# Side-chain replacements in a nanobody against a head-to-tail adaptor

Target, a head-to-tail adaptor protein or possibly one domain of it: MTETERIRAALRISHTDADEEITQTIAAAKADMEAVGIRQQPEMDPLVMFCVELFCKSAFDFGGDKDWYQKRYRMLRDNMATMQKYQEGGVSGV

Starting nanobody (VHH): EVQLVESGGGVVQPGGSLRLSCVASRIDLSESIMAWYRQTPGNQRDWLATILPDDVAIYADSVKGRFTVSRDNAKNTVYLQMNSLRPEDTALYYCRDLLGNYWGQGTLVTVSS

Folding the sequences together gives this model.
């Protein structure tokens, strides 16, 4: 299962017509997380994916609750940025 | 009002174990991302562990293998099982709701001979 497929399922979309938009929205979420200091993590990191899901639900106004999801995205993003695991993730210096 | 109440702290010898509890009121922990932090005097609160709604847990390297976070949704409670305790684990321990940014008041753990 790709990240796009996982997010499409979370948005309860049964078709693939929005997949390009979903893919770009995932990339935007990760760029925003990186901008506040969250380092890249291995694929399917559970907390990263939860944070991306909140961002996407806000962007697509899931259930009409875009502002509720935006607030929770920002809260989780900012809290993750203070966790050592996410400050040092994605380091390739083996 | 939302309340998180930690309990289970106390004095324990090095190598000992304690289980901390965090009981929530007026929020549904089954939908929350819950975390444990600790703080020593003069320092920032340090993140220790996080548990997601599906019970996936993530740990700081300093406690991985010694501490286990768990959840009992029927009791609206999150636990921190602390094993192989060391003097450097002496701290005030807090639970936190990461989605609502609520903190408990803390429970004191002292590891001393």
């Amino acid at each position: 299962m790709t990240e796009t497929e996982r997010i499409r399922a979370a948005l309860r979309i049964s078709h693939t017509d929005a997949d390009e938009e979903i893919t770009q929205t995932i990339a935007a979420a990760k760029a925003d997380m990186e901008a506040v200091g969250i380092r890249q993590q291995p694929e399917m990191d559970p907390l990263v994916m939860f944070c991306v899901e909140l961002f996407c639900k806000s962007a697509f106004d899931f259930g009409g609750d875009k502002d509720w999801y935006q607030k929770r995205y920002r809260m989780l993003r900012d809290n993750m940025a203070t966790m050592q695991k996410y400050q040092e993730g994605g380091v390739s210096g083996v | 009002e939302v309340q998180l109440v930690e309990s289970g702290g106390g004095v324990v010898q090095p190598g000992g174990s304690l289980r901390l509890s965090c009981v929530a009121s007026r929020i549904d922990l089954s939908e929350s991302i819950m975390a444990w932090y600790r703080q020593t005097p003069g320092n920032q609160r340090d993140w220790l562990a996080t548990i997601l709604p599906d019970d996936v847990a993530i740990y700081a390297d300093s406690v991985k293998g010694r501490f286990t976070v768990s959840r009992d949704n029927a009791k609206n409670t999150v636990y921190l099982q602390m094993n192989s305790l060391r003097p450097e684990d002496t701290a005030l321990y807090y639970c936190r709701d990461l989605l609502g940014n609520y903190w408990g008041q803390g429970t004191l753990v002292t590891v001393s001979s």

The site on the target was largely helical. It comprised the hydrophobic Pro46, Leu47, Phe50, Leu54, Met75 and Leu76, the polar or charged Arg72, Asn79, Lys85 and Tyr86, and Met83 in a loop. The binder met it with CDR1, CDR2, CDR3 and framework Trp47. Residues are numbered sequentially along each chain, not by an antibody scheme.

All structures and effects on binding described here were predicted by computer, and none was measured at the bench. Each round applied a pair of replacements to the template, the best design so far, so neither replacement was seen in isolation.

## Round 1: L52I and N101W

With L52I and N101W, the binder was predicted to bind the target far less avidly. In CDR2, Leu52 had rested against the target's Pro46, Leu47 and Phe50, whereas Ile52 only grazed Pro46 and Leu47. In CDR3, Trp101 kept the contact Asn101 had made with target Met75 and added Lys71, and the backbone of binder Leu99 gained a hydrogen bond to target Arg72. These gains apparently could not offset looser CDR2 packing. Isoleucine branches closer to the backbone than leucine, which may have spoiled the fit.

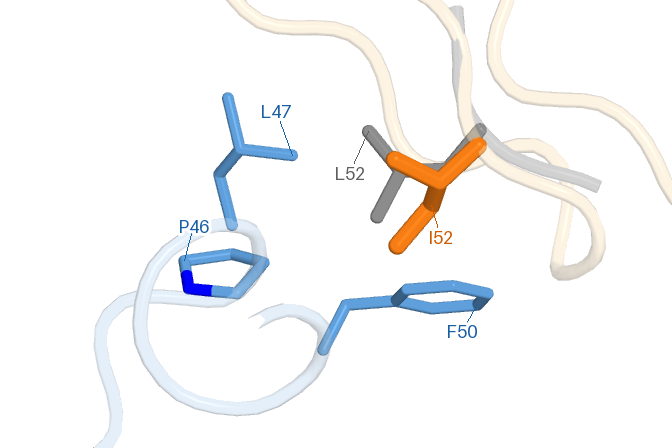
L52I beside target Pro46, Leu47 and Phe50, with the old side chain gray, the new one orange and target residues blue. The close-ups each come from a single predicted structure, whose polar contacts are dashed; some don't hold up in repeat predictions, and the text doesn't count them.

## Round 2: L52F and L99I

Against the template, L52F with L99I likely lost heavily on predicted binding. The variant could not be placed on the target with confidence, so its contacts were unknown. Phenylalanine may have been too large and rigid for the space Leu52 filled, or isoleucine may have disturbed the contact between CDR3 Leu99 and target Leu76.

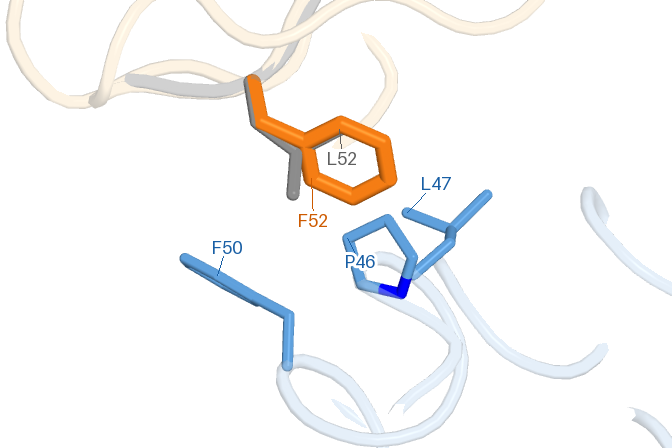
L52F laid onto the template's pose, with target Pro46, Leu47 and Phe50.

## Round 3: P53F and I58Y

The computed outcome for P53F with I58Y was strongly negative for binding relative to the template. In CDR2, Pro53 had touched the target's Phe50, and Ile58 its Leu47. No reliable pose emerged with aromatic rings at both positions. Crowding was a plausible cause, as was losing proline's restraint on the loop.

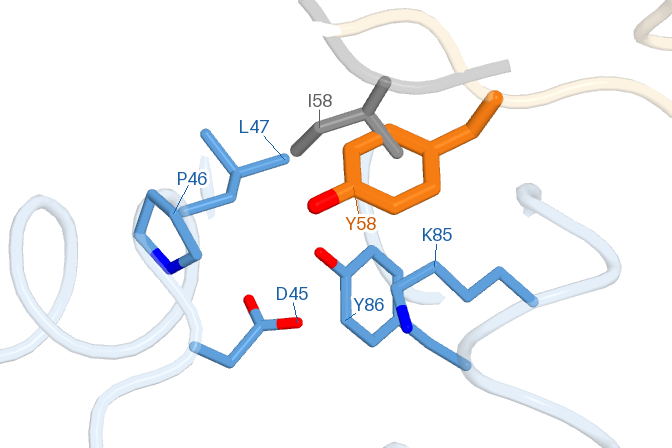
I58Y near target Pro46, Leu47, Lys85 and Tyr86.

## Round 4: T50I and L52Y

With T50I and L52Y, predicted binding was much weaker, and the pose was again uncertain. The binder's Thr50, in CDR2, had only brushed target Met83. Tyrosine at 52, like phenylalanine before it, put a broad ring where leucine had fitted against the target's Pro46, Leu47 and Phe50. This hinted at a limit on shape, though T50I may have contributed.

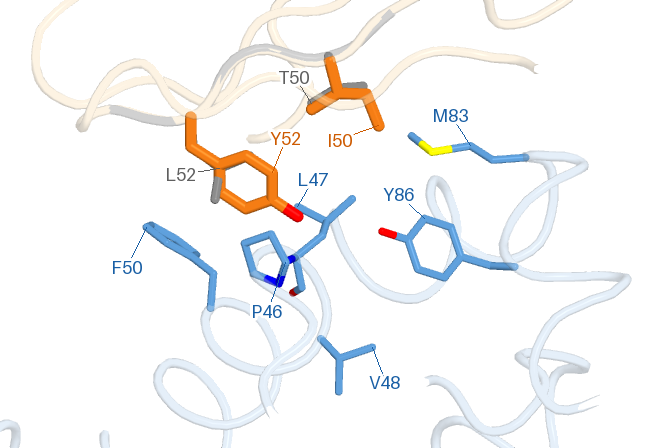
L52Y and T50I laid onto the template's pose, near target Pro46, Leu47, Phe50 and Met83.

## Round 5: I58F and L98S

Against the template, I58F with L98S likely lost by a wide margin on modelled binding. No dependable complex was obtained. In CDR3, Leu98 had covered the target's Leu76, Asn79 and Met83 while its backbone hydrogen-bonded to Asn79, and serine would offer little of that nonpolar surface. The ring at 58 may also have crowded target Leu47.

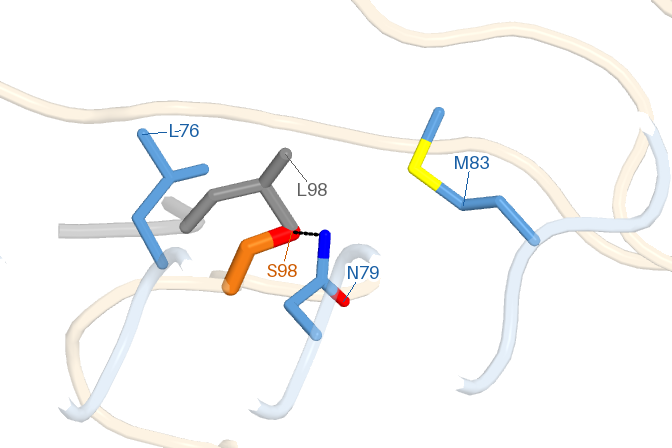
L98S with target Leu76, Asn79 and Met83.

## Round 6: I33Q and V56S

Computed against the template, I33Q with V56S came out strongly negative for binding. Ile33 in CDR1 had lain against the target's Leu47, Phe50 and Leu76, and Val56 in CDR2 against its Pro46. The variant had no trustworthy pose. Both replacements brought polar groups to a greasy surface, where they would probably shed water without finding hydrogen-bond partners.

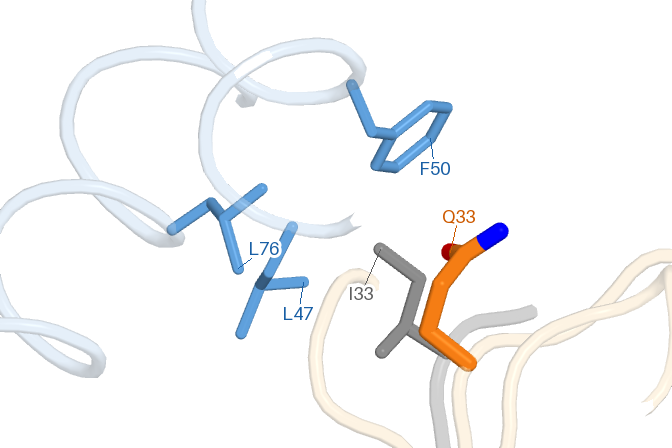
I33Q with target Leu47, Phe50 and Leu76.

## Round 7: I33L and L98F

With I33L and L98F, the binder was expected to hold the target less tightly. Leu33 reproduced the contacts of Ile33. Phe98 retained target Asn79 and Met83, including the backbone hydrogen bond, but lost Leu76, as did the neighboring binder Leu99. The ring may have eased CDR3 away from that part of the helix.

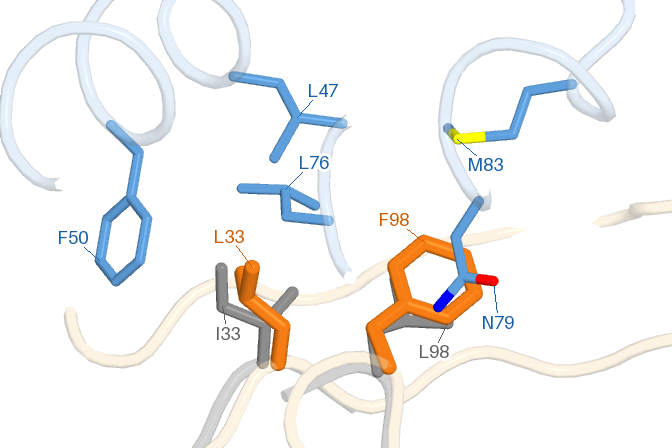
L98F and I33L among target Leu47, Phe50, Leu76, Asn79 and Met83.

## Round 8: G100L and N101G

Against the template, G100L with N101G likely won on predicted binding. Gly100 in CDR3 had made no lasting contact, whereas Leu100 lay against the target's Arg72, whose long aliphatic stem can support a nonpolar side chain. Gly101 gave up most of the contact Asn101 had made with target Met75. The new packing, the relocated glycine's flexibility, or both could have helped. Both replacements entered the template.

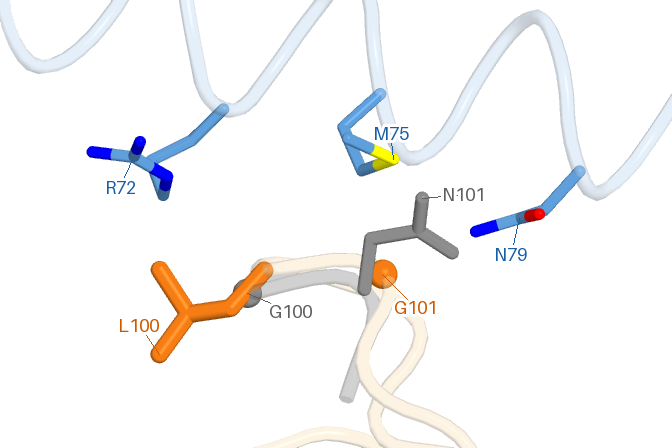
G100L and N101G near target Arg72, Met75 and Asn79.

## Round 9: T50W and P53Y

The computed outcome for T50W with P53Y was sharply negative for binding against the new template. Binder Thr50 had lightly touched the target's Leu47 and Met83, and Pro53 had met its Phe50. The variant's placement was too uncertain to interpret, but large rings may have overfilled the space beneath CDR2.

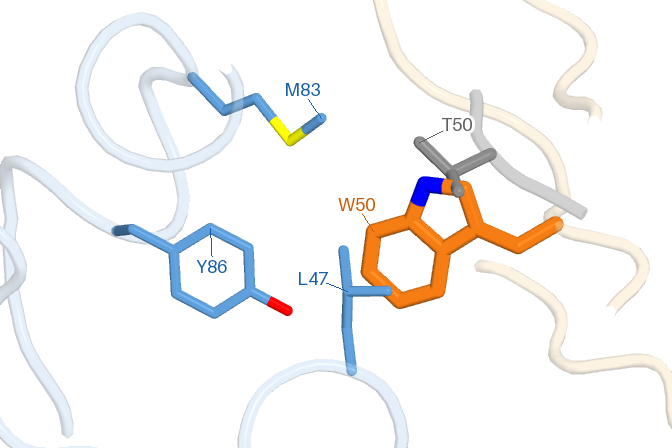
T50W near target Leu47, Met83 and Tyr86.

## Round 10: T50P and P53N

With T50P and P53N, the binder was expected to bind less avidly. Its Pro50 made firmer contact with target Met83 than threonine had, but Asn53 scarcely reached target Phe50. A polar amide was probably a poorer partner for that aromatic ring than proline, and moving the proline may also have strained CDR2.

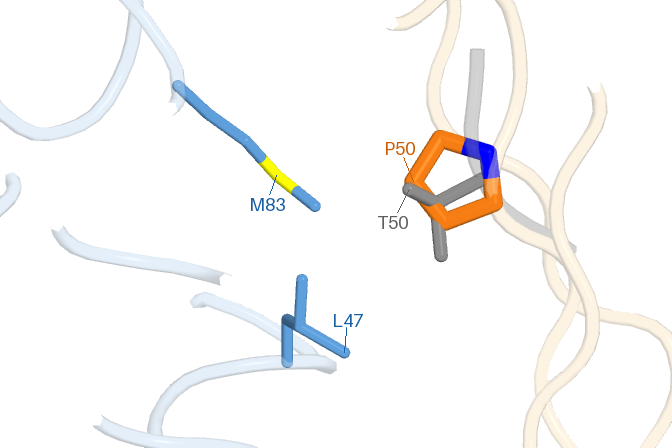
T50P with target Leu47 and Met83.

## Round 11: I33V and I58V

Against the template, I33V with I58V likely came out ahead on modelled binding. Each replacement removed a carbon while preserving a branched, nonpolar side chain. Val33 kept target Phe50 but relinquished Leu47 and Leu76. Ile58 had been touching target Leu47 and Lys85, whereas Val58 met Pro46 and Leu47. The contacts alone did not explain the gain, though smaller side chains may have let the binder settle more comfortably. Both valines were carried forward.

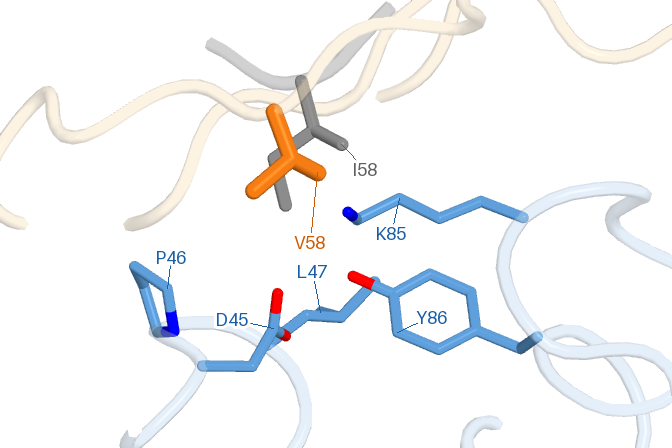
I58V near target Pro46, Leu47, Lys85 and Tyr86.

## Round 12: P53T and L99P

Computed against the updated template, P53T with L99P was strongly negative for binding. Binder Leu99 now spanned the target's Phe50, Arg72 and Leu76, but Pro99 retained only Arg72. Thr53 made just a glancing contact with target Phe50. That ring thus lost cover from both CDR2 and CDR3, which plausibly accounted for the drop.

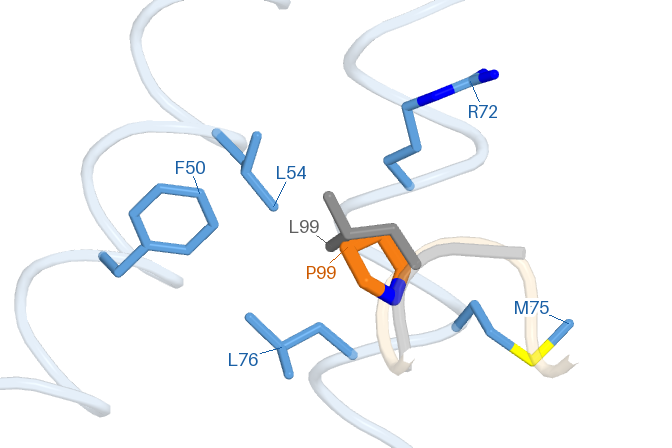
L99P with target Phe50, Arg72 and Leu76.

## Round 13: P53I and L100A

With P53I and L100A, the binder was predicted to bind more weakly. Ile53 preserved the contact with target Phe50. Ala100 lost the packing against target Arg72 and merely skimmed Met75. This supported a role for the leucine added in round 8, although removing Pro53 may have carried its own cost.

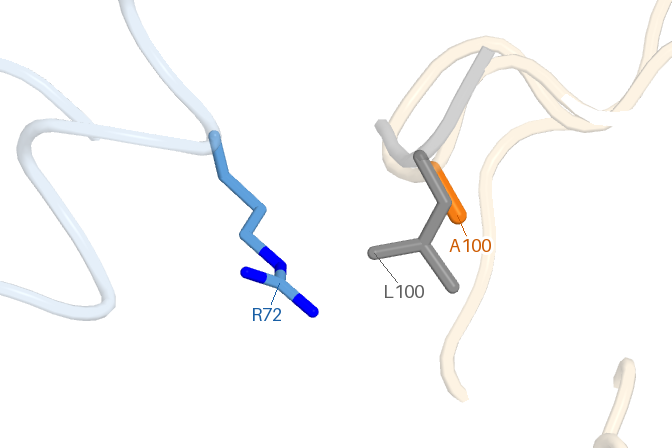
L100A beside target Arg72.

## Round 14: T50M and L99W

Against the template, T50M with L99W likely lost badly on predicted binding. Binder Met50 kept threonine's contact with target Leu47 and added Met83, while Trp99 added target Leu54 and Met75 to those of leucine. Elsewhere, however, binder Leu52 left target Pro46, and target Asn79 lost its hydrogen bonds to binder Arg96 and to the backbone of Leu98. The larger side chains seemed to gain local contacts by displacing the rest of the interface.

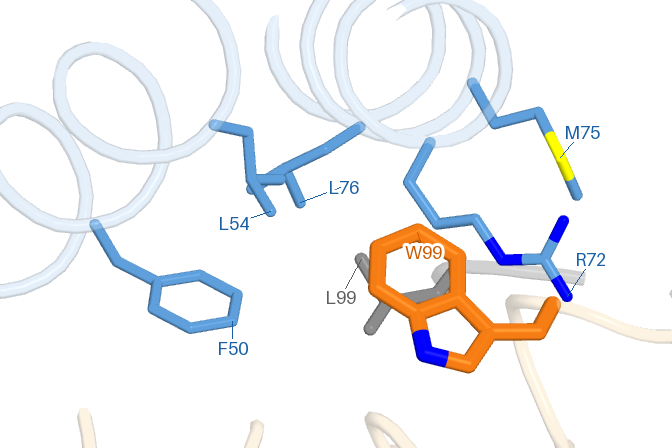
L99W among target Phe50, Leu54, Arg72, Met75 and Leu76.

## Round 15: V58S and L98I

The computed outcome for V58S with L98I was negative for binding. Ser58 left the target's Pro46 and Leu47, making only faint contact with Lys85 and Tyr86. Ile98 kept target Leu76 and Asn79 but lost Met83 and the backbone hydrogen bond. Serine was probably too small and polar to stand in for valine, and isoleucine appeared to lack leucine's reach.

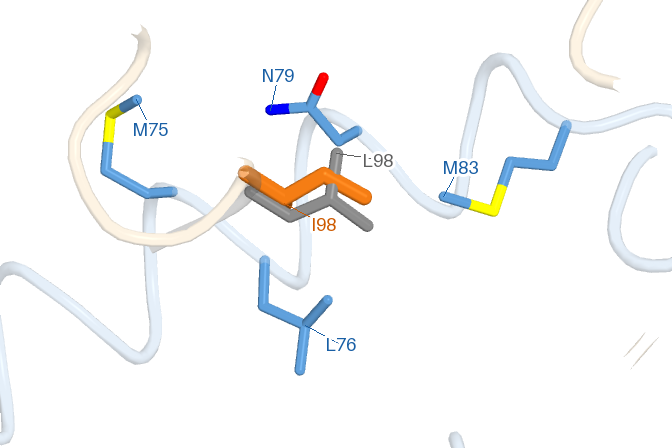
L98I near target Leu76, Asn79 and Met83.

## Round 16: L52M and G101W

With L52M and G101W, predicted binding fell. Met52 touched the same target residues as Leu52. Trp101 pressed against target Met75, which glycine had hardly touched, but binder Leu100 came away from target Arg72. That exchange may have been unfavorable, or the more flexible methionine may have cost more to immobilize.

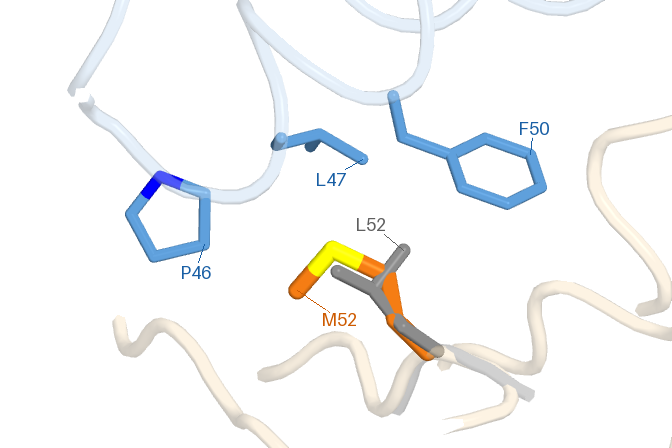
L52M with target Pro46, Leu47 and Phe50.

## Round 17: L52D and Y59R

Against the template, L52D with Y59R likely lost on modelled binding. Asp52 lost target Leu47 and only brushed Pro46 and Phe50, as might be expected of a carboxylate facing a nonpolar patch. Also in CDR2, Tyr59 had grazed target Lys85, while Arg59 found no stable partner. A new contact between binder Val58 and that lysine apparently did not compensate.

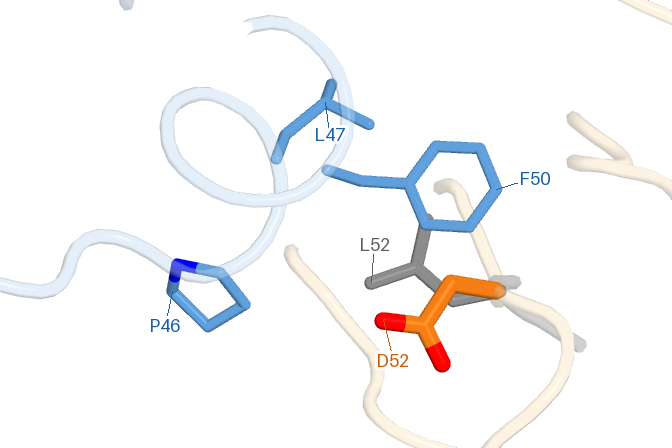
L52D with target Pro46, Leu47 and Phe50.

## Round 18: L98I and L99T

Computed against the template, L98I with L99T was negative for binding. Ile98 again missed target Met83, although its backbone hydrogen bond to Asn79 survived this time. Thr99 kept target Arg72 and Leu76 but lost Phe50. Both side chains branch near the backbone and may have been too short to span the site.

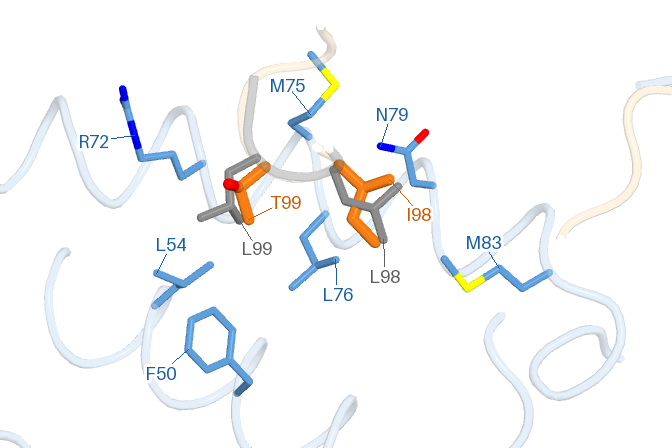
L99T and L98I near target Phe50, Arg72, Leu76, Asn79 and Met83.

## Round 19: R96F and L99E

With R96F and L99E, the binder was predicted to bind the target about as before. In CDR3, Phe96 replaced arginine's hydrogen bond to target Asn79 with packing against it. Glu99 retained target Phe50 and Arg72 but lost Leu76. Its negative charge might have suited Arg72, though no salt bridge was seen, and the replacements could have offset each other. The template was left unchanged.

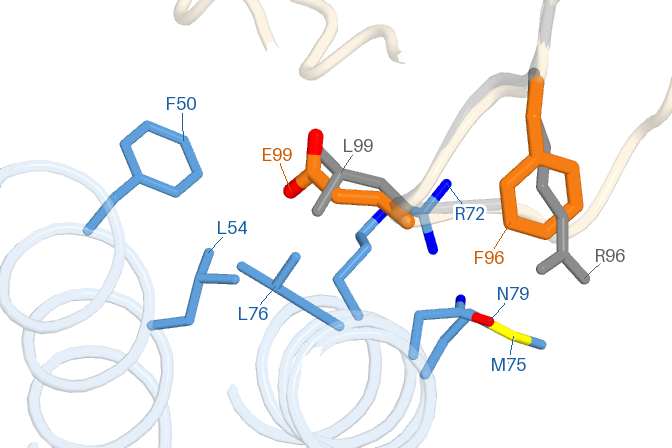
L99E and R96F near target Phe50, Arg72, Leu76 and Asn79.

## The final design

The best design was the template from round 11: EVQLVESGGGVVQPGGSLRLSCVASRIDLSESVMAWYRQTPGNQRDWLATILPDDVAVYADSVKGRFTVSRDNAKNTVYLQMNSLRPEDTALYYCRDLLLGYWGQGTLVTVSS

It carried I33V, I58V, G100L and N101G. Its modelled interface was confident, and it was predicted to bind far better than the starting nanobody.

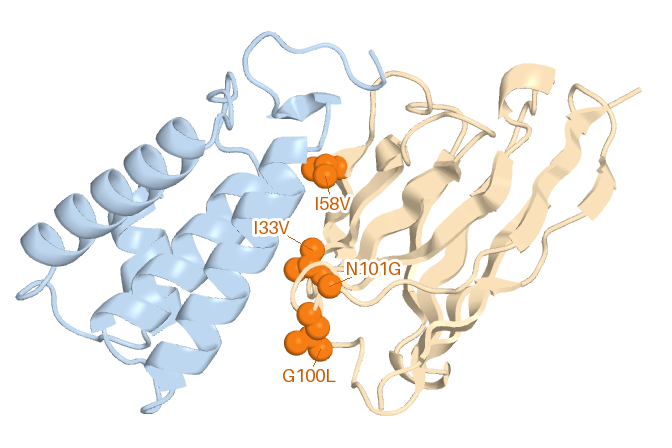
The final complex, with the target pale blue, the binder pale orange and the side chains that differ from the start as orange spheres.

## What the predictions favored against this target

The predictions favored compact, nonpolar side chains over the target's Pro46, Leu47 and Phe50. Binder Leu52 spanned that patch, supported by Val33, Thr50, Pro53, Val56 and Val58. Every variant that replaced Thr50, Leu52 or Pro53 fared worse, while valines at 33 and 58 helped as a pair. Framework Trp47 lay against target Met83 and Lys85 and was never varied.

In CDR3, the favored arrangement was a run of leucines followed by glycine. Leu98 covered the target's Leu76, Asn79 and Met83 and hydrogen-bonded to Asn79 through its backbone. Leu99 bridged target Phe50, Arg72 and Leu76, and Leu100 rested on Arg72. Binder Arg96 also hydrogen-bonded to Asn79, but phenylalanine there was tolerated together with glutamate at 99.

The predictions argued against aromatic rings at binder positions 50, 52, 53 and 58, polar side chains facing the target's Pro46 and Leu47, shorter reach at 98 to 100, and tryptophan at 99 or 101. Because all replacements came in pairs, these preferences remained inferences. Overall, a close fit appeared to matter more than added bulk.